# A minibinder on the strands of a DUF35 protein

A tyrosine, offering both an aromatic face and a hydrogen-bonding hydroxyl, marks the binding site on our target, a DUF35 domain-containing protein from Thermodesulfobacteriota. The structures and binding effects described here all come from computational prediction, not from laboratory measurement.

Target sequence: MDDVTTRPVAEGIFEPGSAPRLLGGYCRHCTRKYFPEPIVCPDCLSAVEKVLLSAEGSIYSYTVVRIKPPFGLPQPYGVAYVDLADENLRVIGLLDPAQVDRYAVGAGVKLSVGPLGHNRDGEPCLRYFFTITAQGGYREKG

Starting minibinder, 66 residues: GPSLREIARDLLRSFGIDPDAVSEDFLAPLIEDLERYSNATVFRFFAAVQGGSDEMERAFLARNNQ

This is the structural model for those sequences.
Amino acid sequence: MDDVTTRPVAEGIFEPGSAPRLLGGYCRHCTRKYFPEPIVCPDCLSAVEKVLLSAEGSIYSYTVVRIKPPFGLPQPYGVAYVDLADENLRVIGLLDPAQVDRYAVGAGVKLSVGPLGHNRDGEPCLRYFFTITAQGGYREKG
Amino acid sequence: GPSLREIARDLLRSFGIDPDAVSEDFLAPLIEDLERYSNATVFRFFAAVQGGSDEMERAFLARNNQ
Repeated sequence: MDDVTTRPVAEGIFEPGSAPRLLGGYCRHCTRKYFPEPIVCPDCLSAVEKVLLSAEGSIYSYTVVRIKPPFGLPQPYGVAYVDLADENLRVIGLLDPAQVDRYAVGAGVKLSVGPLGHNRDGEPCLRYFFTITAQGGYREKG
Repeated sequence: GPSLREIARDLLRSFGIDPDAVSEDFLAPLIEDLERYSNATVFRFFAAVQGGSDEMERAFLARNNQ
């Protein structure tokens, strides 16, 4: 549920809407992309350009957080490192809490943005999370 | 001071994630982020995703000497 008046949990992380994208930085000098968008290129200190990152990826690794979370996040929920398609870039993000039973290494995911929990001021906010769209191989990694 | 691995484990504890329950495949990218970015920056990645407070951040930085 996208609400025009509901603010993101943090500015500059994602572009909300019906086709949301993560906001990264591109250094033309290093020809590399970064997420989140850095103030300057971490490798050469040149200016970076804002870029939209791929909304698709696959779960590289994940963990399930089962203790009571702050800010109204569901219990339990997933946190994953996700390899973004065609970006050569691994990002951290929440996994869709409605899909806890489907979390698996190698699962295909798509970026979602929606109301989830509250910000530090106690207001409802938008968070990004990855929703499984294709059940990948069931690989157990220790 | 603490190693990057120790800092990574402390960060996970700060966000309620048992560092003994995560795989090396989860921990390794976190250590790489700590190599590339400051401790404060990596804390803020987790805080922006999961939630956090200035008090949590100050405590984490004090333990790990940002």

That tyrosine is target Y81, which meets F26, P29 and D33 of binder helix 2. The preceding binder loop rests V22 on target T63, while helix 3 sets F46 and V49 against target I92, L94 and Y128. Each mutant is built on and compared with the current lead, initially this starting design.

## Helices 2 and 3 across the strands

The F26→H/F45→V/G52→L mutant's predicted grip on the target is far looser than before. In the current lead, F26 lies against target Y62, T63, V79, A80 and Y81, F45 grazes target P36, and loop residue G52 has no steady partner. The mutant cannot be placed reliably, so no single replacement can be blamed.

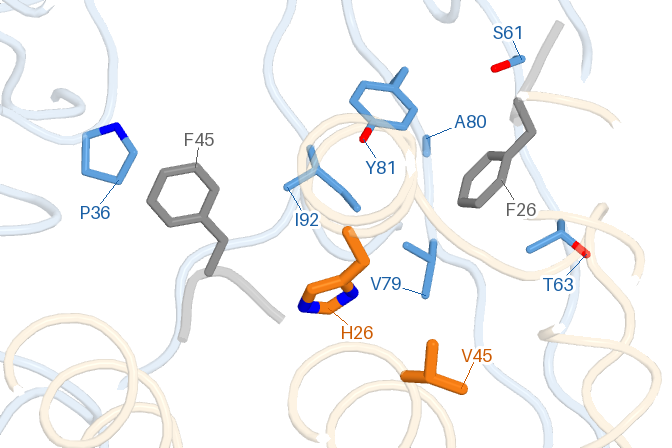
F26→H/F45→V laid onto the earlier pose near target P36, T63 and Y81, with old side chains gray, new ones orange and target residues blue. Each close-up shows one of several predicted models, with close polar atoms joined by dashes; the text counts only contacts that most of the models share.

R36→W/F45→N produces looser predicted binding than the current lead. On helix 2, W36 trades a like-charge approach to target R32 for packing on target D43. On helix 3, N45 settles against target P36, and binder S53 also reaches target R120. These apparent gains do not explain the loss.

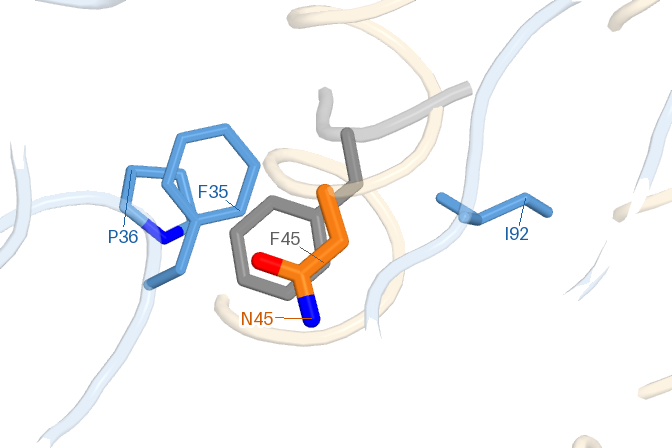
F45→N beside target F35, P36 and I92.

A21→L/D33→E/F45→Q likely favors complex formation, by a large computed margin. Binder Q45 packs against target P36, which phenylalanine only grazed. Loop position 21 still just brushes target T63, and E33 loses aspartate's hydrogen bond to target Y81. Binder F26 and Y37 gain packing on target I92 and P42, respectively. The helices may sit better overall, though the credit cannot be divided. All three replacements carry forward.

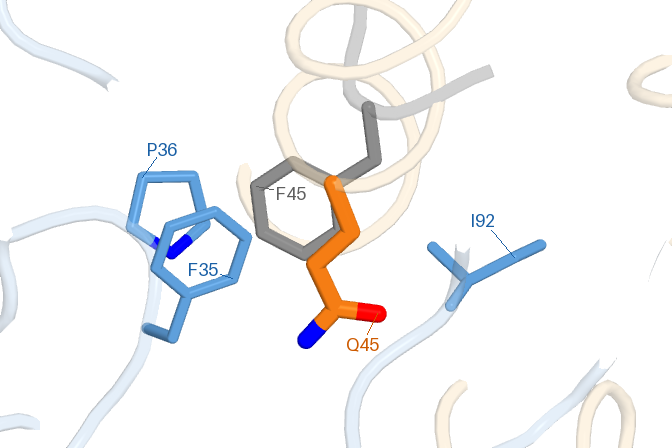
F45→Q with target F35, P36 and I92.

With F26→V in place, the target is predicted to be engaged far worse than by the current lead. Of the broad patch that phenylalanine covers, valine keeps only target T63. The preceding loop suffers too, as binder I17, V22 and S23 lose their respective contacts with target V65, T63 and Y62. A short, branched side chain apparently cannot span the strands as a ring does.

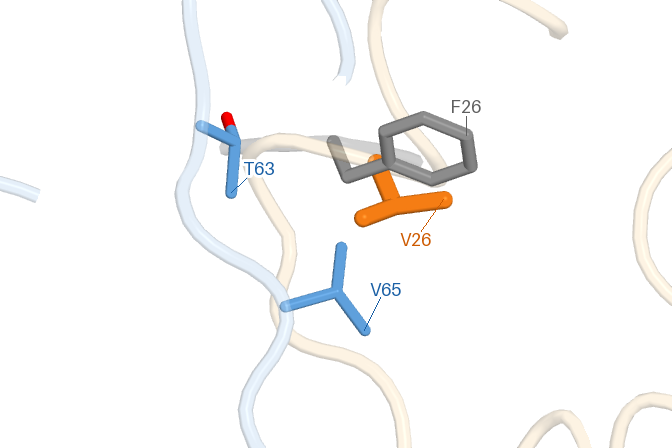
F26→V near target T63 and V65, with the old binder laid onto the new pose.

## The loop before helix 2 and the neighboring helices

The V22→F mutant's modelled grip is much looser than before. The ring keeps target T63 and reaches target V65, but binder I17 loses its own packing there. Binder S23 and D25 also lose hydrogen bonds to target Y62 and S61. The extra bulk probably pries the loop away from the strand.

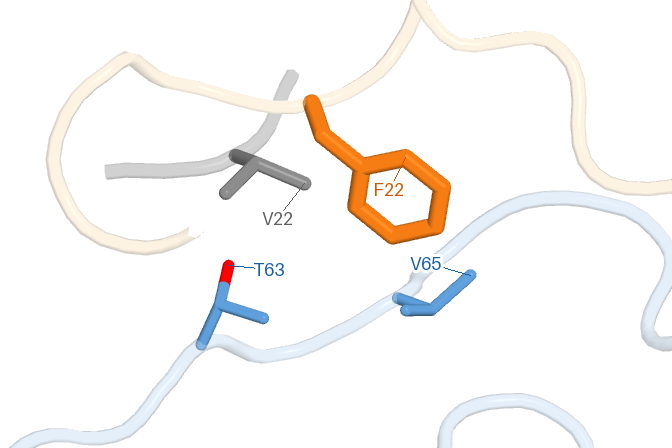
V22→F beside target T63 and V65.

R44→L/Q45→I in helix 3 gives looser predicted binding. L44 gives up arginine's light touch on target P36, while I45 still packs there. Binder E33 gains a hydrogen bond to target Y81, and D54 a salt bridge to target R120. However, binder S23, F26 and A48 lose contacts with target Y62, I92 and F35, which may outweigh the polar gains.

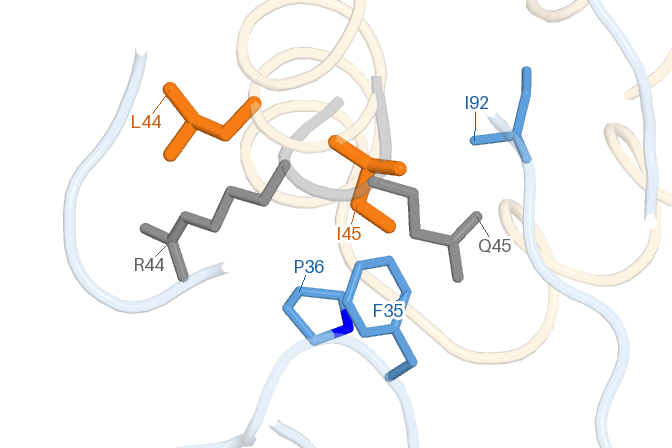
R44→L/Q45→I near target F35, P36 and I92.

L21→M/F26→H/Q50→N is expected to leave complex formation about unchanged. H26 keeps most of phenylalanine's packing, losing target I92, and hydrogen-bonds to target S61 as binder D25 lets go of it. M21 skims target T63, V64 and I67, and N50 trades a backbone hydrogen bond to target R127 for packing on target F71. A flat, polar ring thus seems acceptable at position 26, at least in this company. The current lead stays.

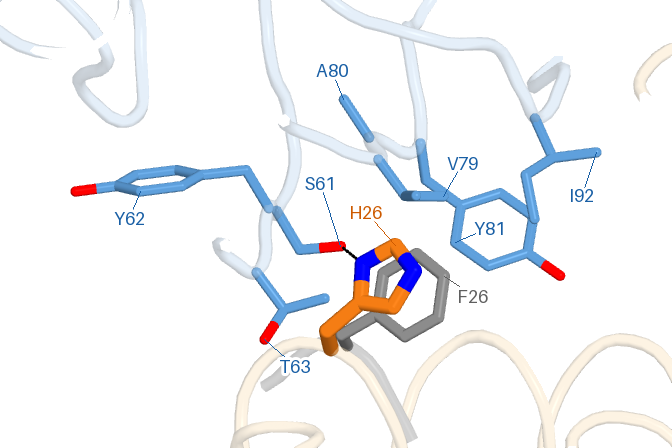
F26→H among target S61, Y62, T63, V79 and Y81.

With D18→S/L30→I/F46→Q, computed engagement is far worse, and no reliable pose emerges. In the current lead, D18 has no steady partner, whereas L30 packs on target Y81 and F46 on target I92. Reshaping one hydrophobic contact and making the other polar is a plausible cause, although neither change is tested alone.

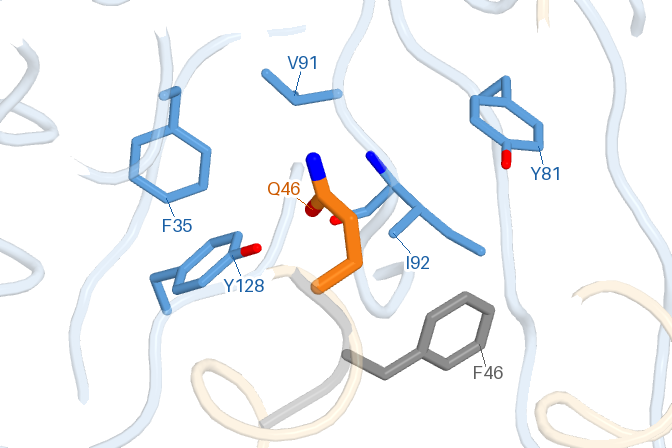
F46→Q with target F35, Y81, I92 and Y128.

The F26→A/A48→V/G52→N mutant's predicted hold is far looser, and its placement is uncertain. Alanine removes the ring that spans the target strands, valine adds bulk where binder A48 fits against target I13 and F35, and asparagine replaces a glycine near target R120. Given F26→V, losing the ring may be explanation enough.

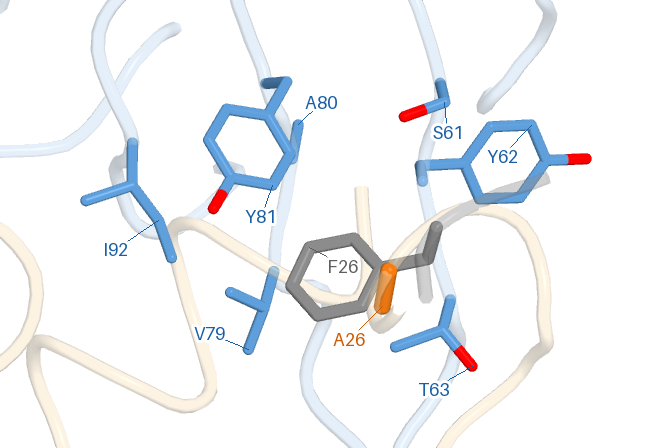
F26→A laid onto the earlier pose, near target Y62, T63, V79 and Y81.

F15→Y in helix 1 produces looser computed binding. Phenylalanine brushes target P70, and tyrosine adds only glancing contacts with target V65 and Y77. Binder F26 and P29 gain packing on target S61 and R90, but binder S23, F26 and L30 lose contacts with target Y62, I92 and Y81. One peripheral hydroxyl seems able to shift how helix 2 sits.

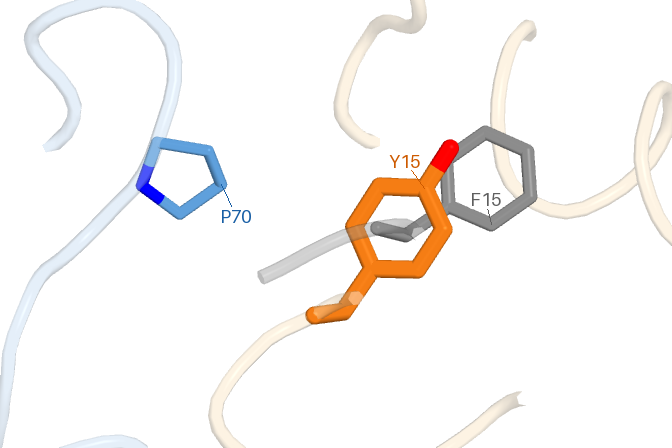
F15→Y next to target P70.

V22→Y/L30→Y is predicted to disfavor complex formation strongly. Large rings replace the valine on target T63 and the leucine on target Y81. There is no dependable pose to inspect, but crowding at binder position 22 would agree with V22→F.

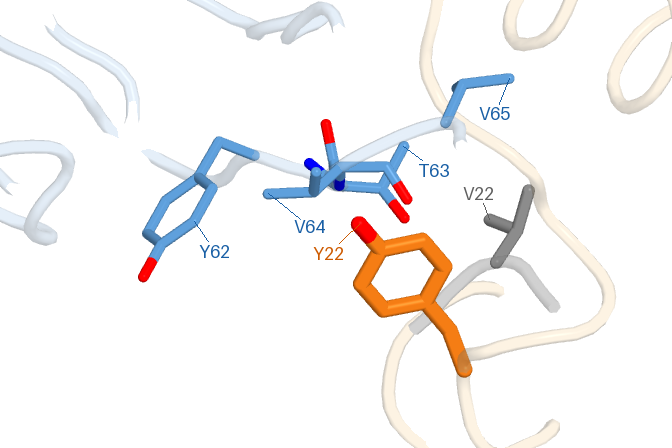
V22→Y laid onto the earlier pose, along target Y62, T63, V64 and V65.

With I17→L/L21→Q/F46→W in place, modelled engagement is worse than for the current lead. L17 keeps target V65, Q21 skims target T63, R66 and I67, and W46 covers target V79 as well as I92. Meanwhile binder S23 loses its hydrogen bond to the target Y62 backbone, and binder R36 its salt bridge to target D43. The wider packing may not repay those losses.

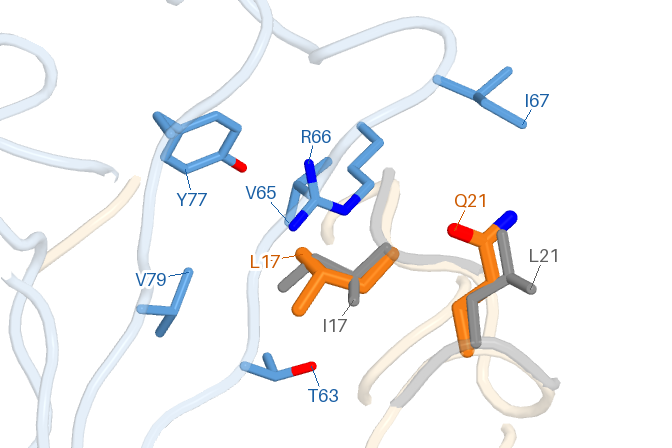
I17→L/L21→Q near target T63, V65, R66 and I67.

## Helix 4 and the rim of helix 2

The E35→K/A47→S/M56→D mutant's predicted grip is about as tight as before. D56 on helix 4 turns a light touch on target R120 into a salt bridge. Position 35 still has no steady partner, and S47 grazes target A10 as alanine did. A surface charge pair may gain little because both partners must shed water to form it. The current lead is unchanged.

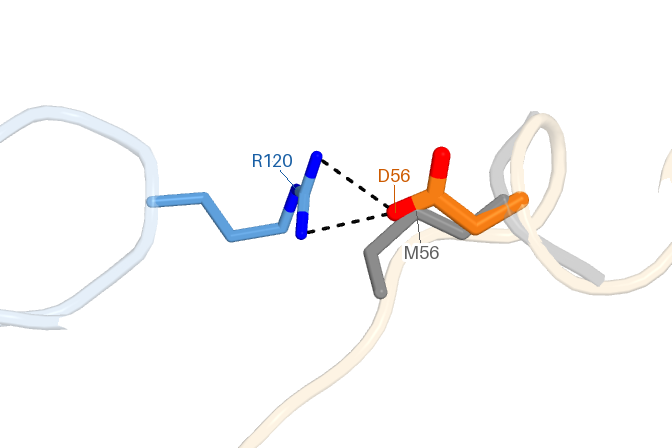
M56→D with target R120.

P29→A in helix 2 produces tighter predicted binding. Alanine packs on target Y60 and Y81 as proline did, and binder E32 now makes a hydrogen bond to target Y60 and a salt bridge to target R90. Binder D25, F26 and Y37 lose contacts with target S61, I92 and P42. Proline lacks the amide hydrogen that helices use, so alanine may let this helix relax and bring E32 into reach. A29 joins the current lead.

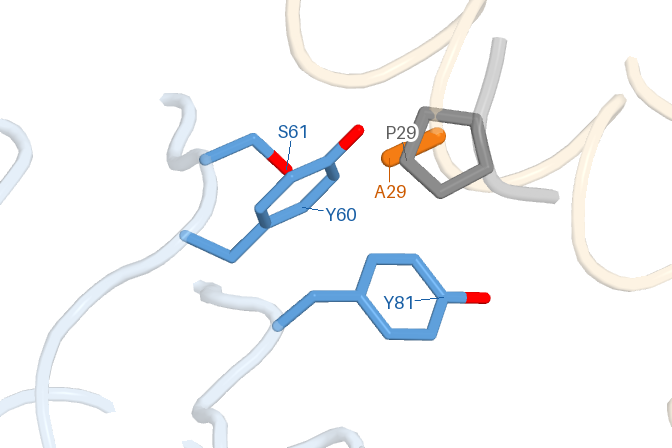
P29→A beside target Y60, S61 and Y81.

D25→N/A59→D likely leaves modelled complex formation much as it was. At the start of helix 2, N25 packs on target E140 in place of faint contacts with target Y60, S61, Y62 and V105. Position 59 on helix 4 has no steady contact either way. Neither replacement is kept.

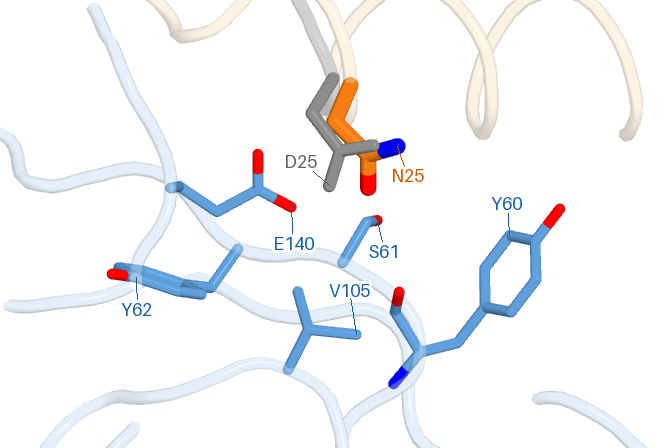
D25→N among target Y60, S61, Y62, V105 and E140.

## The end of helix 3 and the flanking contacts

With A28→R/Q50→F in place, the target is predicted to be engaged better than by the current lead. F50 retains the backbone hydrogen bond to target R127 and extends packing from target F71 to L73 and L94, a nonpolar patch that should suit an aromatic ring. R28 hydrogen-bonds to target Y60, where alanine had no partner. Binder D18 also gains a salt bridge to target K68, L21 packs on target V65, and D25 regains its backbone bond to target S61. Both replacements carry forward, their shares unresolved by this mutant.

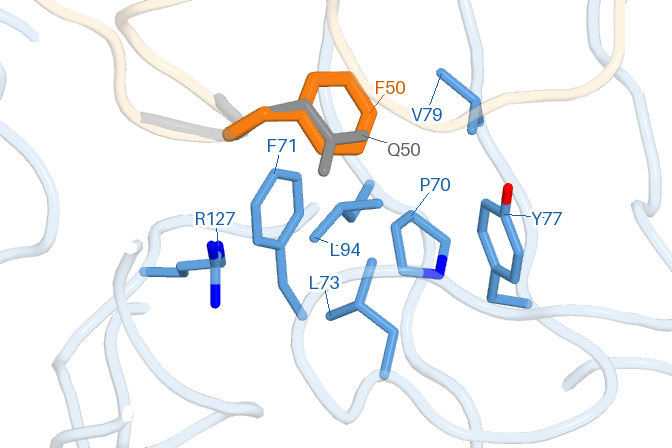
Q50→F with target F71, L73, L94 and R127.

The G52→Q mutant's computed grip is essentially no tighter or looser than before. Like glycine, glutamine only brushes target R120, and the salt bridge from binder D18 to target K68 disappears at no evident cost. This loop position apparently does not require glycine, but the current lead keeps it.

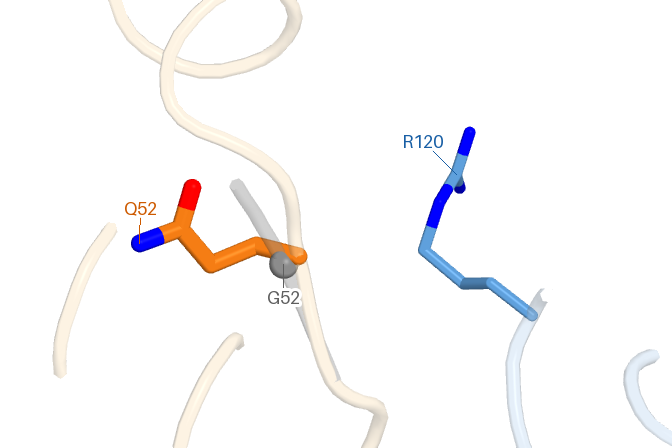
G52→Q near target R120.

L21→A/R28→Q/E33→R gives roughly equivalent predicted binding and is not adopted. A21 keeps target I67 but loses V65, Q28 lets go of target Y60, and R33 still packs on target Y81 despite the like charge of target R90 nearby. Binder R36 gains a salt bridge to target D43, while binder D18 and L30 lose target K68 and Y81. That R28 can go hints that F50 supplied more of the earlier gain, though compensation is possible.

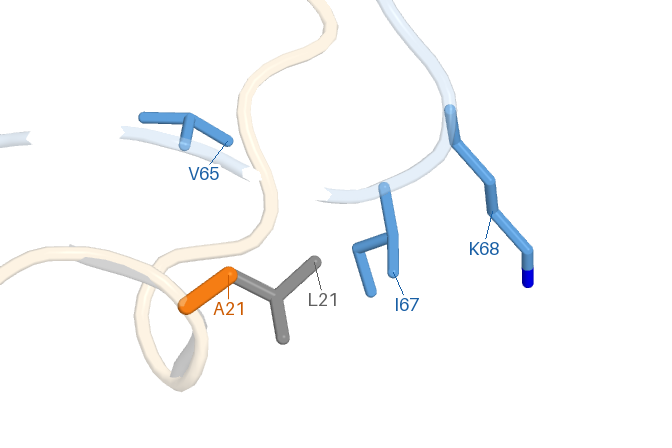
L21→A beside target V65, I67 and K68.

## The whole interface

The best design of the series carries A21→L/A28→R/P29→A/D33→E/F45→Q/Q50→F. It is predicted to bind far better than the start, and its interface is modelled with confidence.

Final sequence: GPSLREIARDLLRSFGIDPDLVSEDFLRALIEELERYSNATVFRQFAAVFGGSDEMERAFLARNNQ

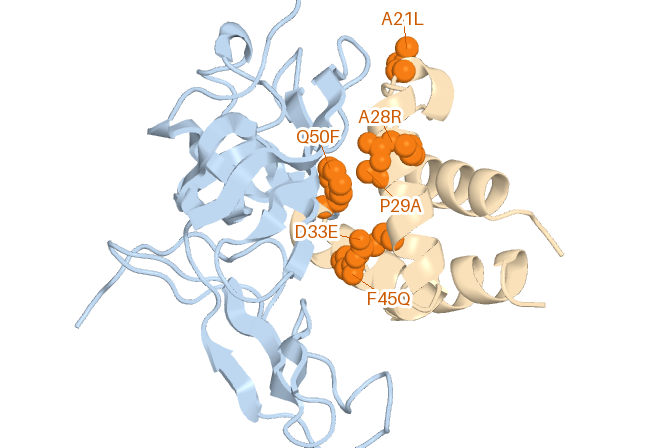
The final complex, with the target pale blue, the binder pale orange and side chains that differ from the start as orange spheres.

The predictions favor a flat ring at binder position 26, spread over target Y62, T63, V79, A80 and Y81. Phenylalanine serves, histidine is tolerated in one combination, and mutants with small side chains there fare badly. Further along helix 2, they favor alanine over proline at 29, with binder L30 resting on target Y81 and E32 reaching target Y60 and R90.

On helix 3, the favored design places an aromatic at 50 against target F71, L73 and L94. It keeps F46, A48 and V49 on the neighboring hydrophobic surface and puts glutamine at 45 against target P36. The support here is less direct, since these positions change only in combinations and V49 never changes.

In the binder loop, the predictions favor a compact valine at 22, with S23 hydrogen-bonded to the target Y62 backbone. They argue against aromatic bulk at 22 and tyrosine at 15, and they give little reason to chase peripheral salt bridges. On this target, a new contact is unlikely to help if it unseats the loop and helix 2 from the strands.